# Mutations in a minibinder against a HicA family toxin

The target is a HicA family addiction module toxin from a Gammaproteobacteria bacterium.

Target sequence: MPRLRRFSSRQLIRALQGFGFQVESMKGSHAKFVRETDEGRREVLIAPVTDPLAIGTISAIYRQASRFIPQEDLRAAFFED

Starting binder sequence: SEMERFFDRAWRLMERYVMEGDEEALRLFDEMQEAWARVFDDPGSEDTREYYEEFRRRFRRFMRRHQ

The predicted pose of the binder on its target:
Amino acid sequence: MPRLRRFSSRQLIRALQGFGFQVESMKGSHAKFVRETDEGRREVLIAPVTDPLAIGTISAIYRQASRFIPQEDLRAAFFED
Amino acid sequence: SEMERFFDRAWRLMERYVMEGDEEALRLFDEMQEAWARVFDDPGSEDTREYYEEFRRRFRRFMRRHQ
Repeated sequence: MPRLRRFSSRQLIRALQGFGFQVESMKGSHAKFVRETDEGRREVLIAPVTDPLAIGTISAIYRQASRFIPQEDLRAAFFED
Repeated sequence: SEMERFFDRAWRLMERYVMEGDEEALRLFDEMQEAWARVFDDPGSEDTREYYEEFRRRFRRFMRRHQ
């Protein structure tokens, strides 16, 4: 059974940036990540960015990102080989 | 802010249900994302308050059923 990676907040931000998200703004311990599609649609994800990131938090972020990114692509970034 | 603190708390309380694949929790988490994004974009608007209150109501109902 594959294991979720234990991201630091910086590692999580870099992983999401690899999928085209940018941090658009911050409120407290959470960031608003925005990805723009080729069609001009804005895809938004709110996620915690303060260490430590619990495994449940990383799992929830994975689930929310899967609304926009094919799970095949996300699994490579979020799970250990 | 009150709304931001509530969303943060709701996230923490719902994480385990999301990990377990609870379908109601997954839908509620999606609703939270939409309401929370409005707080980032337009914190003072009536629409933002309405989305927040609707989420808050649904979240409280969810937690009572999962007590």

All structures and effects described here are computational predictions, and none has been checked by experiment.

## F29M

The binder variant F29M is predicted to bind more weakly than the starting design. On the binder's second helix, F29 rests against target A60 and Q64, which methionine only grazes. Binder W11 also loses contact with target A47. The rigid ring probably covers this part of the target helix better than a flexible chain does.

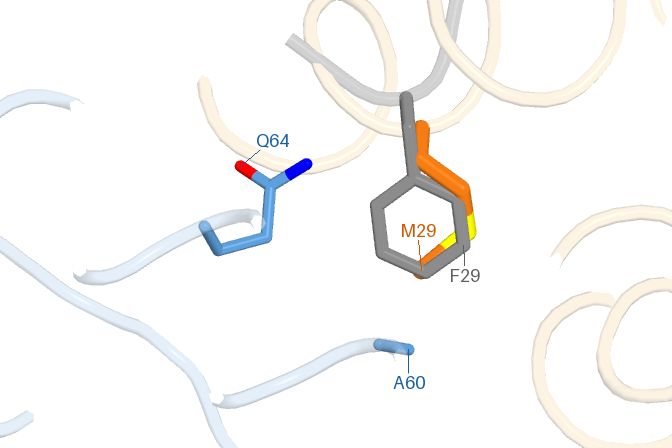
F29M beside target A60 and Q64, with the old side chain in gray, the new one in orange and target residues in blue. Throughout, dashed lines are the polar contacts of just the one model drawn; the text goes by what most predictions agree on, which may be fewer bonds.

## A37G+F40L

Predicted binding is much weaker with A37G+F40L. In the starting design's second helix, A37 lightly touches target V44 and I46, while F40 lies against target S25, M26, K27, H30, A31, K32 and I46. The variant cannot be placed reliably on the target. Leucine may cover too little of this strand surface, and glycine may loosen the helix, but their effects cannot be separated.

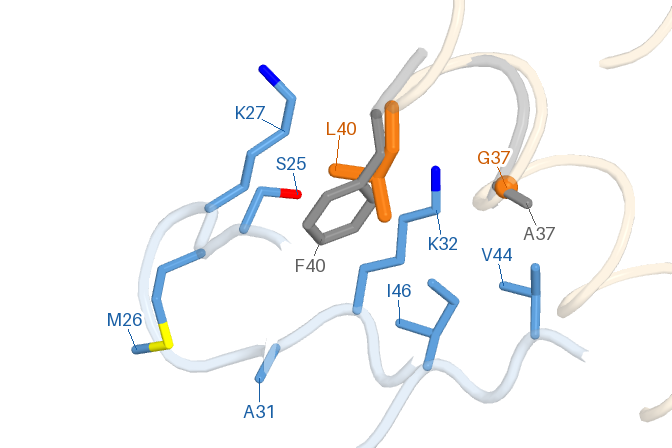
A37G+F40L laid onto the earlier design's pose, with target S25, M26, K27, A31, K32, V44 and I46.

## E15D+Q33F

E15D+Q33F is predicted to bind far more weakly than the starting design. Binder E15, on the first helix, originally hydrogen-bonds to target T57, and binder Q33, on the second, to the backbone of target I46. No dependable binding arrangement emerges for the variant. Aspartate may be too short to reach its partner, and a phenyl ring cannot replace the glutamine's hydrogen bond, so either mutation could be responsible.

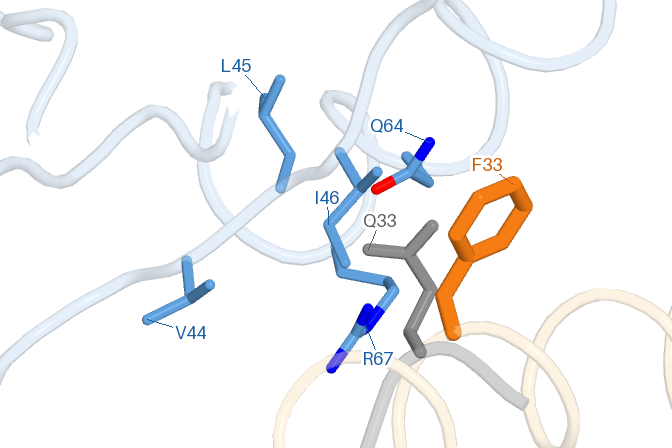
Q33F with target V44, L45, I46, Q64 and R67.

## E15S+F40I

Combining E15S and F40I greatly weakens predicted binding and leaves the binder's position uncertain. Serine may fall short of target G56 and T57, which the glutamate reaches. Branched isoleucine lacks the flat face that phenylalanine presents to the target strands. Either change could account for the result.

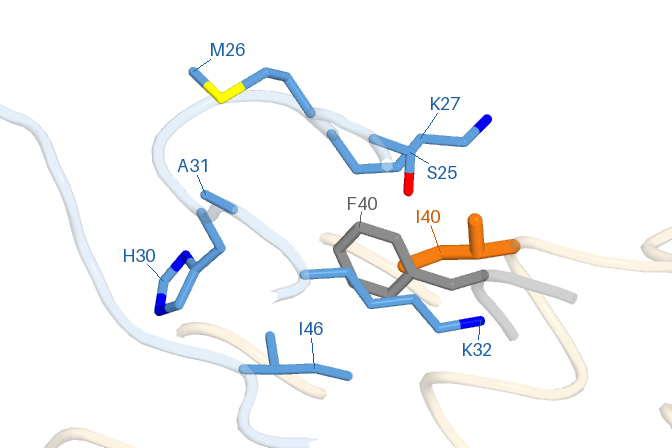
F40I with target S25, M26, K27, H30, A31, K32 and I46.

## D30E+A37L

With D30E+A37L, both on the second helix, the binder is predicted to bind more weakly. Binder residue 30 trades a hydrogen bond to target Q64 for a salt bridge to target R67, and the new leucine settles against target K32, V44 and I46. On the first helix, binder D8 loses target H30, while binder W11 gains target I46 but loses A47 and A60. The larger side chains may make local gains at the expense of the neighbouring helix's fit.

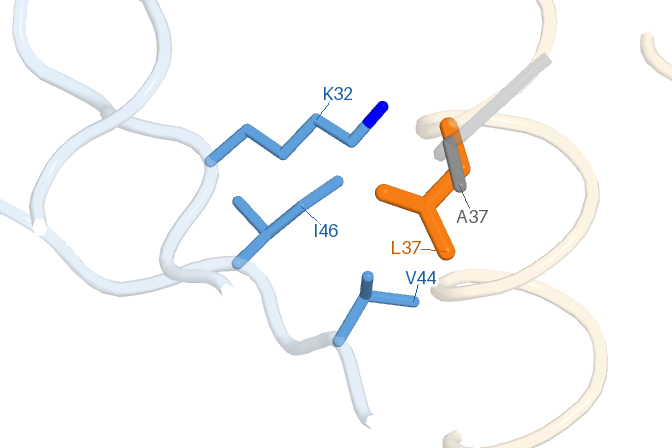
A37L with target K32, V44 and I46.

## E15R

E15R alone is predicted to bind much more weakly than the starting design, and its complex cannot be modelled with confidence. Arginine is longer than glutamate, opposite in charge, and a hydrogen-bond donor. It is probably a poor substitute for a carboxylate that sits against target G56 and accepts a hydrogen bond from target T57.

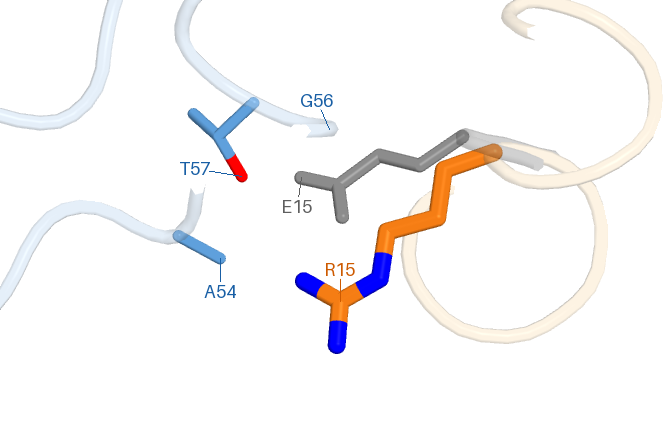
E15R with target A54, G56 and T57.

## F40Y

F40Y makes predicted binding far weaker. Tyrosine keeps the ring that lies on the target strands around M26 and A31, yet the variant has no well-defined placement. One possibility is that the site cannot accommodate a hydroxyl at the ring's tip, although there are no reliable contacts to confirm this.

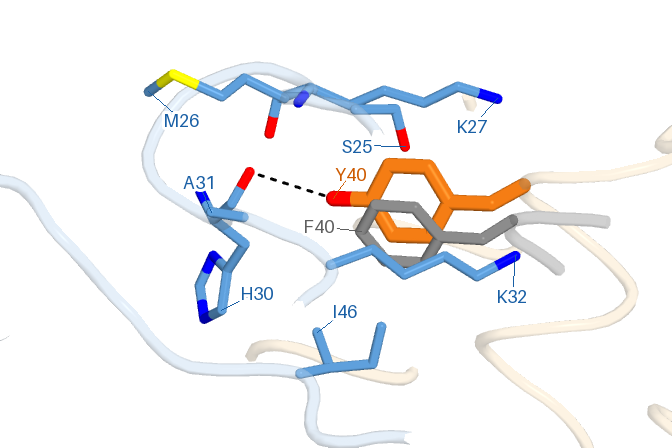
F40Y with target S25, M26, K27, H30, A31, K32 and I46.

## D41Y

The D41Y variant is predicted to bind much more weakly. On the binder's second helix, D41 forms a salt bridge with target K32, despite lying near the negatively charged target E24. With tyrosine the binder docks differently, and the new residue meets target L4 and I55. The salt bridge may therefore help hold the original orientation.

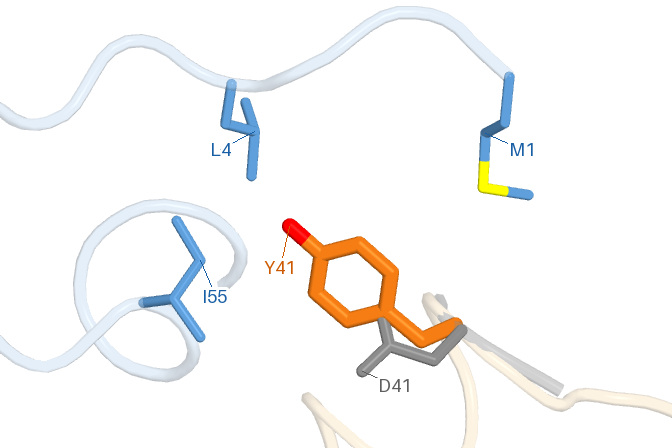
D41Y with target M1, L4 and I55, the old binder laid onto the new pose.

## F40V

F40V is predicted to bind far more weakly than the starting design, which remains the best design so far. No trustworthy complex is obtained. Valine is small and poorly suited to helices, and it probably cannot span the target surface from S25 to I46 that phenylalanine covers.

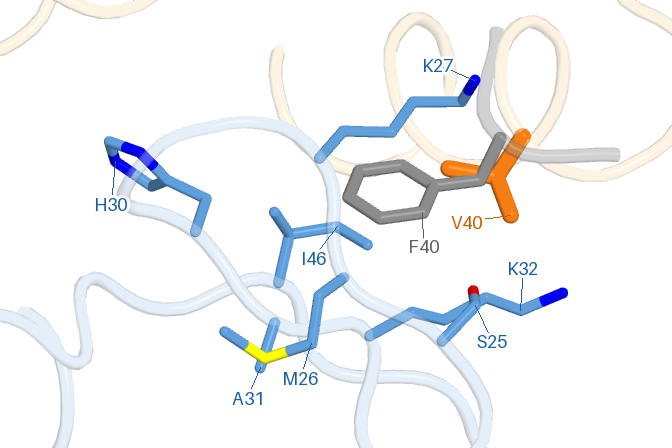
F40V laid onto the earlier design's pose, with target S25, M26, K27, H30, A31, K32 and I46.

## F40W

F40W is predicted to bind much more tightly and becomes the best design so far. Tryptophan retains the contacts with target M26, K27, H30, A31, K32 and I46, and adds a hydrogen bond to target S25 and a backbone hydrogen bond with target K27. The indole appears to suit this site because it combines a broad flat face, absent from leucine, isoleucine and valine, with a polar group placed differently from tyrosine's. W40 is carried forward.

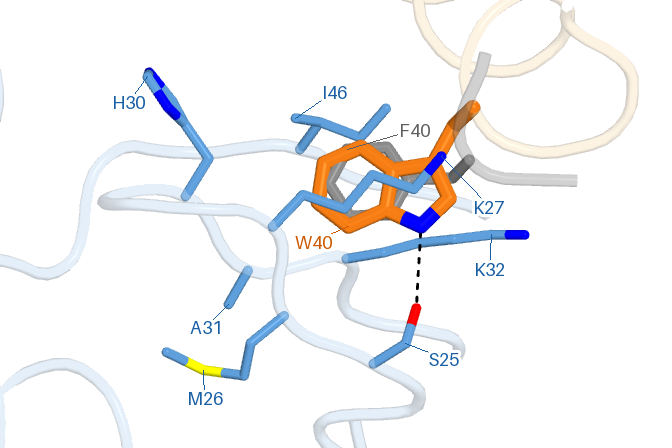
F40W with target S25, M26, K27, H30, A31, K32 and I46.

## W11Y

Adding W11Y to the F40W design weakens predicted binding. From the binder's first helix, W11 reaches both target strand residues A47 and P48 and target helix residues T57, A60 and I61. Tyrosine keeps only the contact with P48, suggesting that its smaller ring cannot fill this largely nonpolar junction.

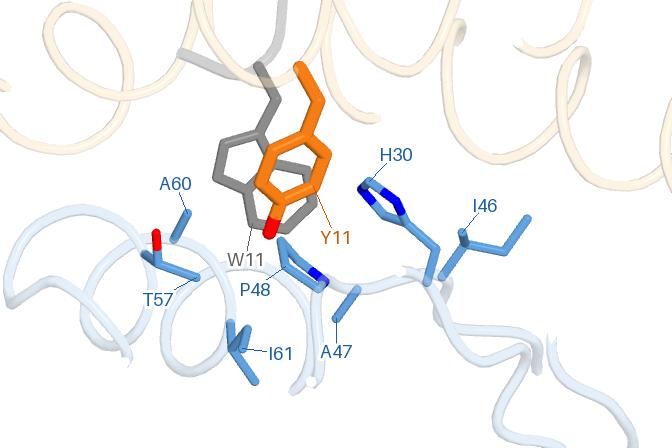
W11Y with target H30, I46, A47, P48, T57, A60 and I61.

## D8E+E15V

The first-helix pair D8E+E15V is predicted to bind more weakly than the best design so far. Binder E8 still touches target H30 but lacks the aspartate's hydrogen bond, and binder V15 keeps target G56 but loses T57. Binder W11 also loses T57, and binder M19 shifts from target S59 to G56. The missing hydrogen bonds are a plausible cause, though neither mutation is isolated.

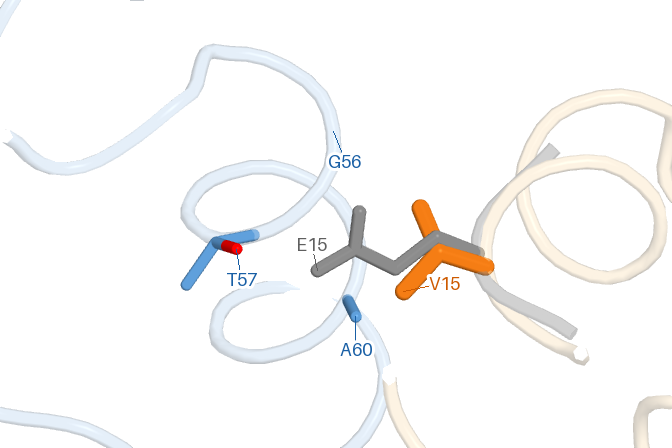
E15V with target G56, T57 and A60.

## M19E+L26A

Weaker binding is predicted for M19E+L26A. Binder residue 19, on the first helix, moves from target S59 to I55. On the second helix, alanine scarcely reaches target R63, against which the leucine rests. Binder D8 exchanges target H30 for a hydrogen bond to S29, and binder W11 exchanges target A47 and A60 for H30 and I46. Reduced nonpolar contact along the target helix may allow the interface to slip.

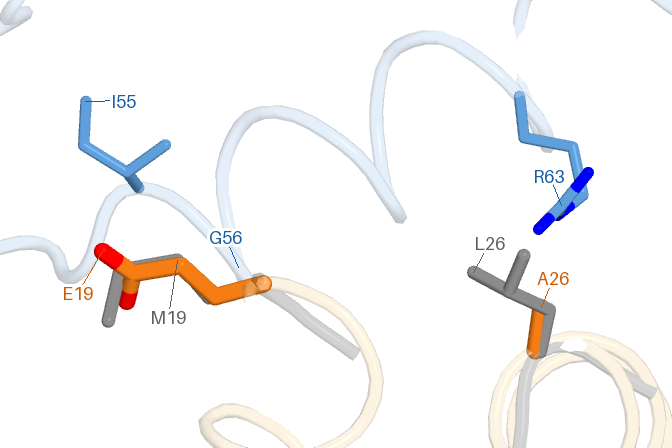
M19E+L26A with target I55, G56 and R63, the old binder laid onto the new pose.

## F29T+D30E

F29T+D30E is predicted to bind far more weakly than the F40W design. Threonine keeps target Q64 but loses A60, while glutamate lies against target R67 without the aspartate's hydrogen bond to Q64. Binder Q33 loses R67, and binder M19 moves from target S59 to G56. As with F29M, removing the ring probably costs packing, but D30E may contribute too.

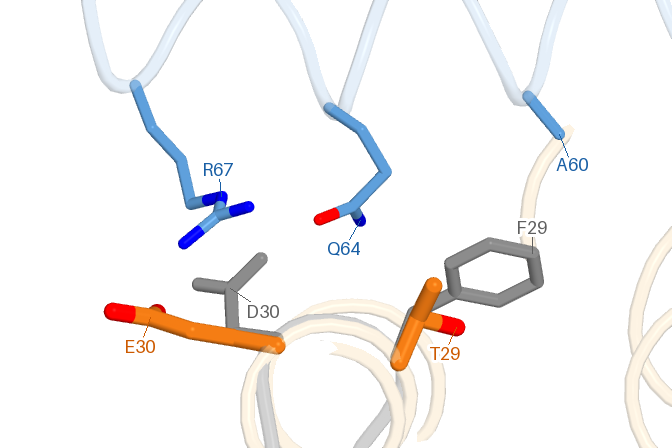
F29T+D30E with target A60, Q64 and R67.

## E4H+A37N

Predicted binding drops sharply with E4H+A37N. On the binder's first helix, histidine touches target K27 but gives up the glutamate's salt bridge to it. Binder N37 gains a hydrogen bond to target K32, yet binder W40 loses its backbone hydrogen bond with K27, and binder Q33 loses target R67. Disturbance around W40 may outweigh the new bond, though it cannot be assigned to either mutation.

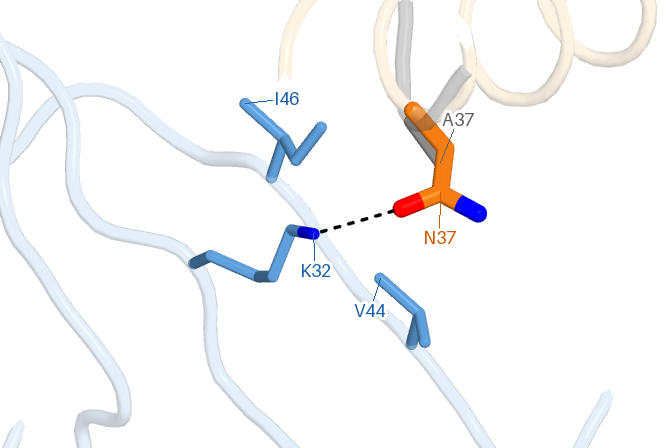
A37N with target K32, V44 and I46.

## W36F

W36F is predicted to bind much more weakly than the best design so far. At this second-helix position, both tryptophan and phenylalanine touch target H30 and I46, so the contacts do not explain the loss. The larger indole might cover these residues more fully or support the binder's own fold.

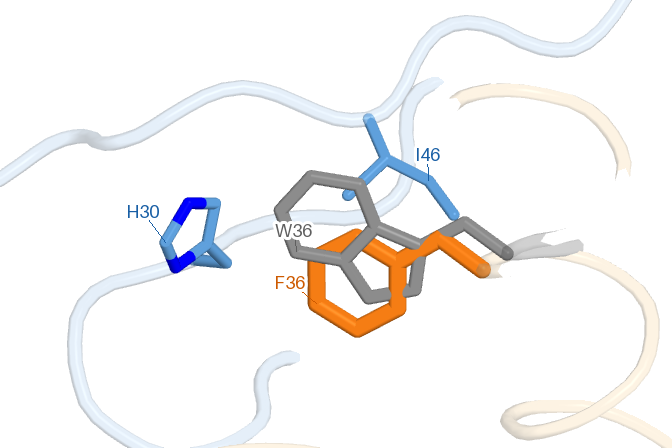
W36F with target H30 and I46.

## E15F+L26A

For E15F+L26A, the prediction is much weaker binding. Binder F15 touches target G56 but loses the glutamate's contact and hydrogen bond with T57. Binder A26 makes a backbone hydrogen bond with target R63 in place of the leucine's packing, and binder V18 loses target A60. Both the polar and the nonpolar losses may matter.

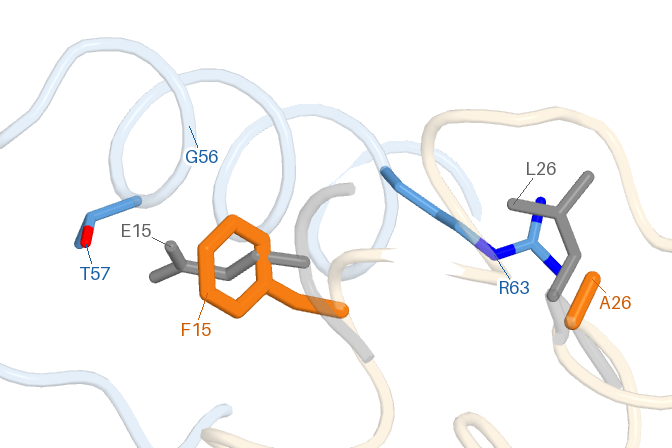
E15F+L26A with target G56, T57 and R63.

## E4F+D8A

E4F+D8A is predicted to bind more tightly than the F40W design, and both mutations are kept. Binder F4 replaces the salt bridge to target K27 with packing against K27 and H30. Binder A8 only brushes target H30, losing the aspartate's hydrogen bond, and binder W11 loses target T57. A ring against the lysine's aliphatic chain and the histidine may be worth more than the polar contacts given up, and alanine may stabilize the helix. Neither mutation can be credited alone.

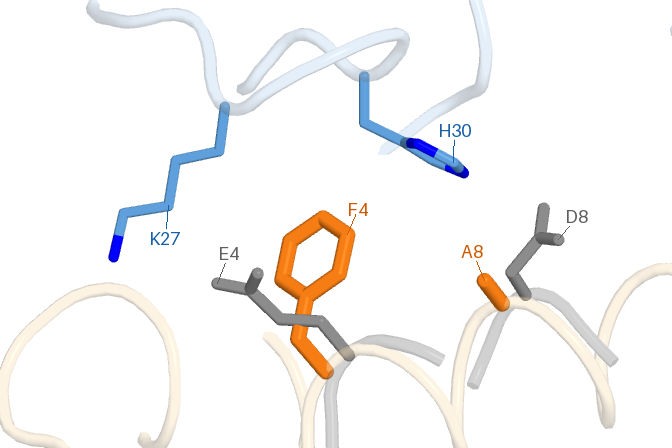
E4F+D8A with target K27 and H30.

## E4F+D8A+F40W

The best design overall carries E4F+D8A+F40W and is predicted to bind much more tightly than the starting design, with a confidently modelled interface.

Final binder sequence: SEMFRFFARAWRLMERYVMEGDEEALRLFDEMQEAWARVWDDPGSEDTREYYEEFRRRFRRFMRRHQ

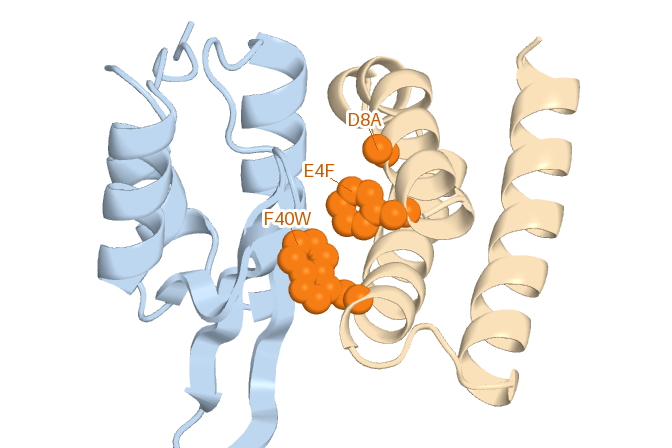
The whole final complex, with the target in pale blue, the binder in pale orange and the side chains of E4F+D8A+F40W as orange spheres.

The predictions favor large aromatic side chains against the target's strands. Tryptophan at binder position 40 gives the clearest gain, pairing broad packing with hydrogen bonds to target S25 and K27. Tryptophan is also preferred over phenylalanine at binder position 36, beside target H30 and I46, and over tyrosine at position 11, between the target's strand and helix. Binder F4 and A8 are favored as a pair near target K27 and H30. Along the target helix, binder F29 suits A60 and Q64, and binder L26 probably suits R63, although it is only changed alongside other residues.

Around this packing, the favored design keeps polar side chains of matching reach and charge: binder E15 for target T57, binder D30 for target R63, Q64 and R67, binder Q33 for the backbone of target I46, and binder D41 for target K32. The evidence for D30 and Q33 comes only from paired mutations. The predictions argue against tyrosine or smaller aliphatic residues at binder position 40, arginine at 15 and tyrosine at 41, and against seeking new contacts at position 37 if the surrounding ones are lost.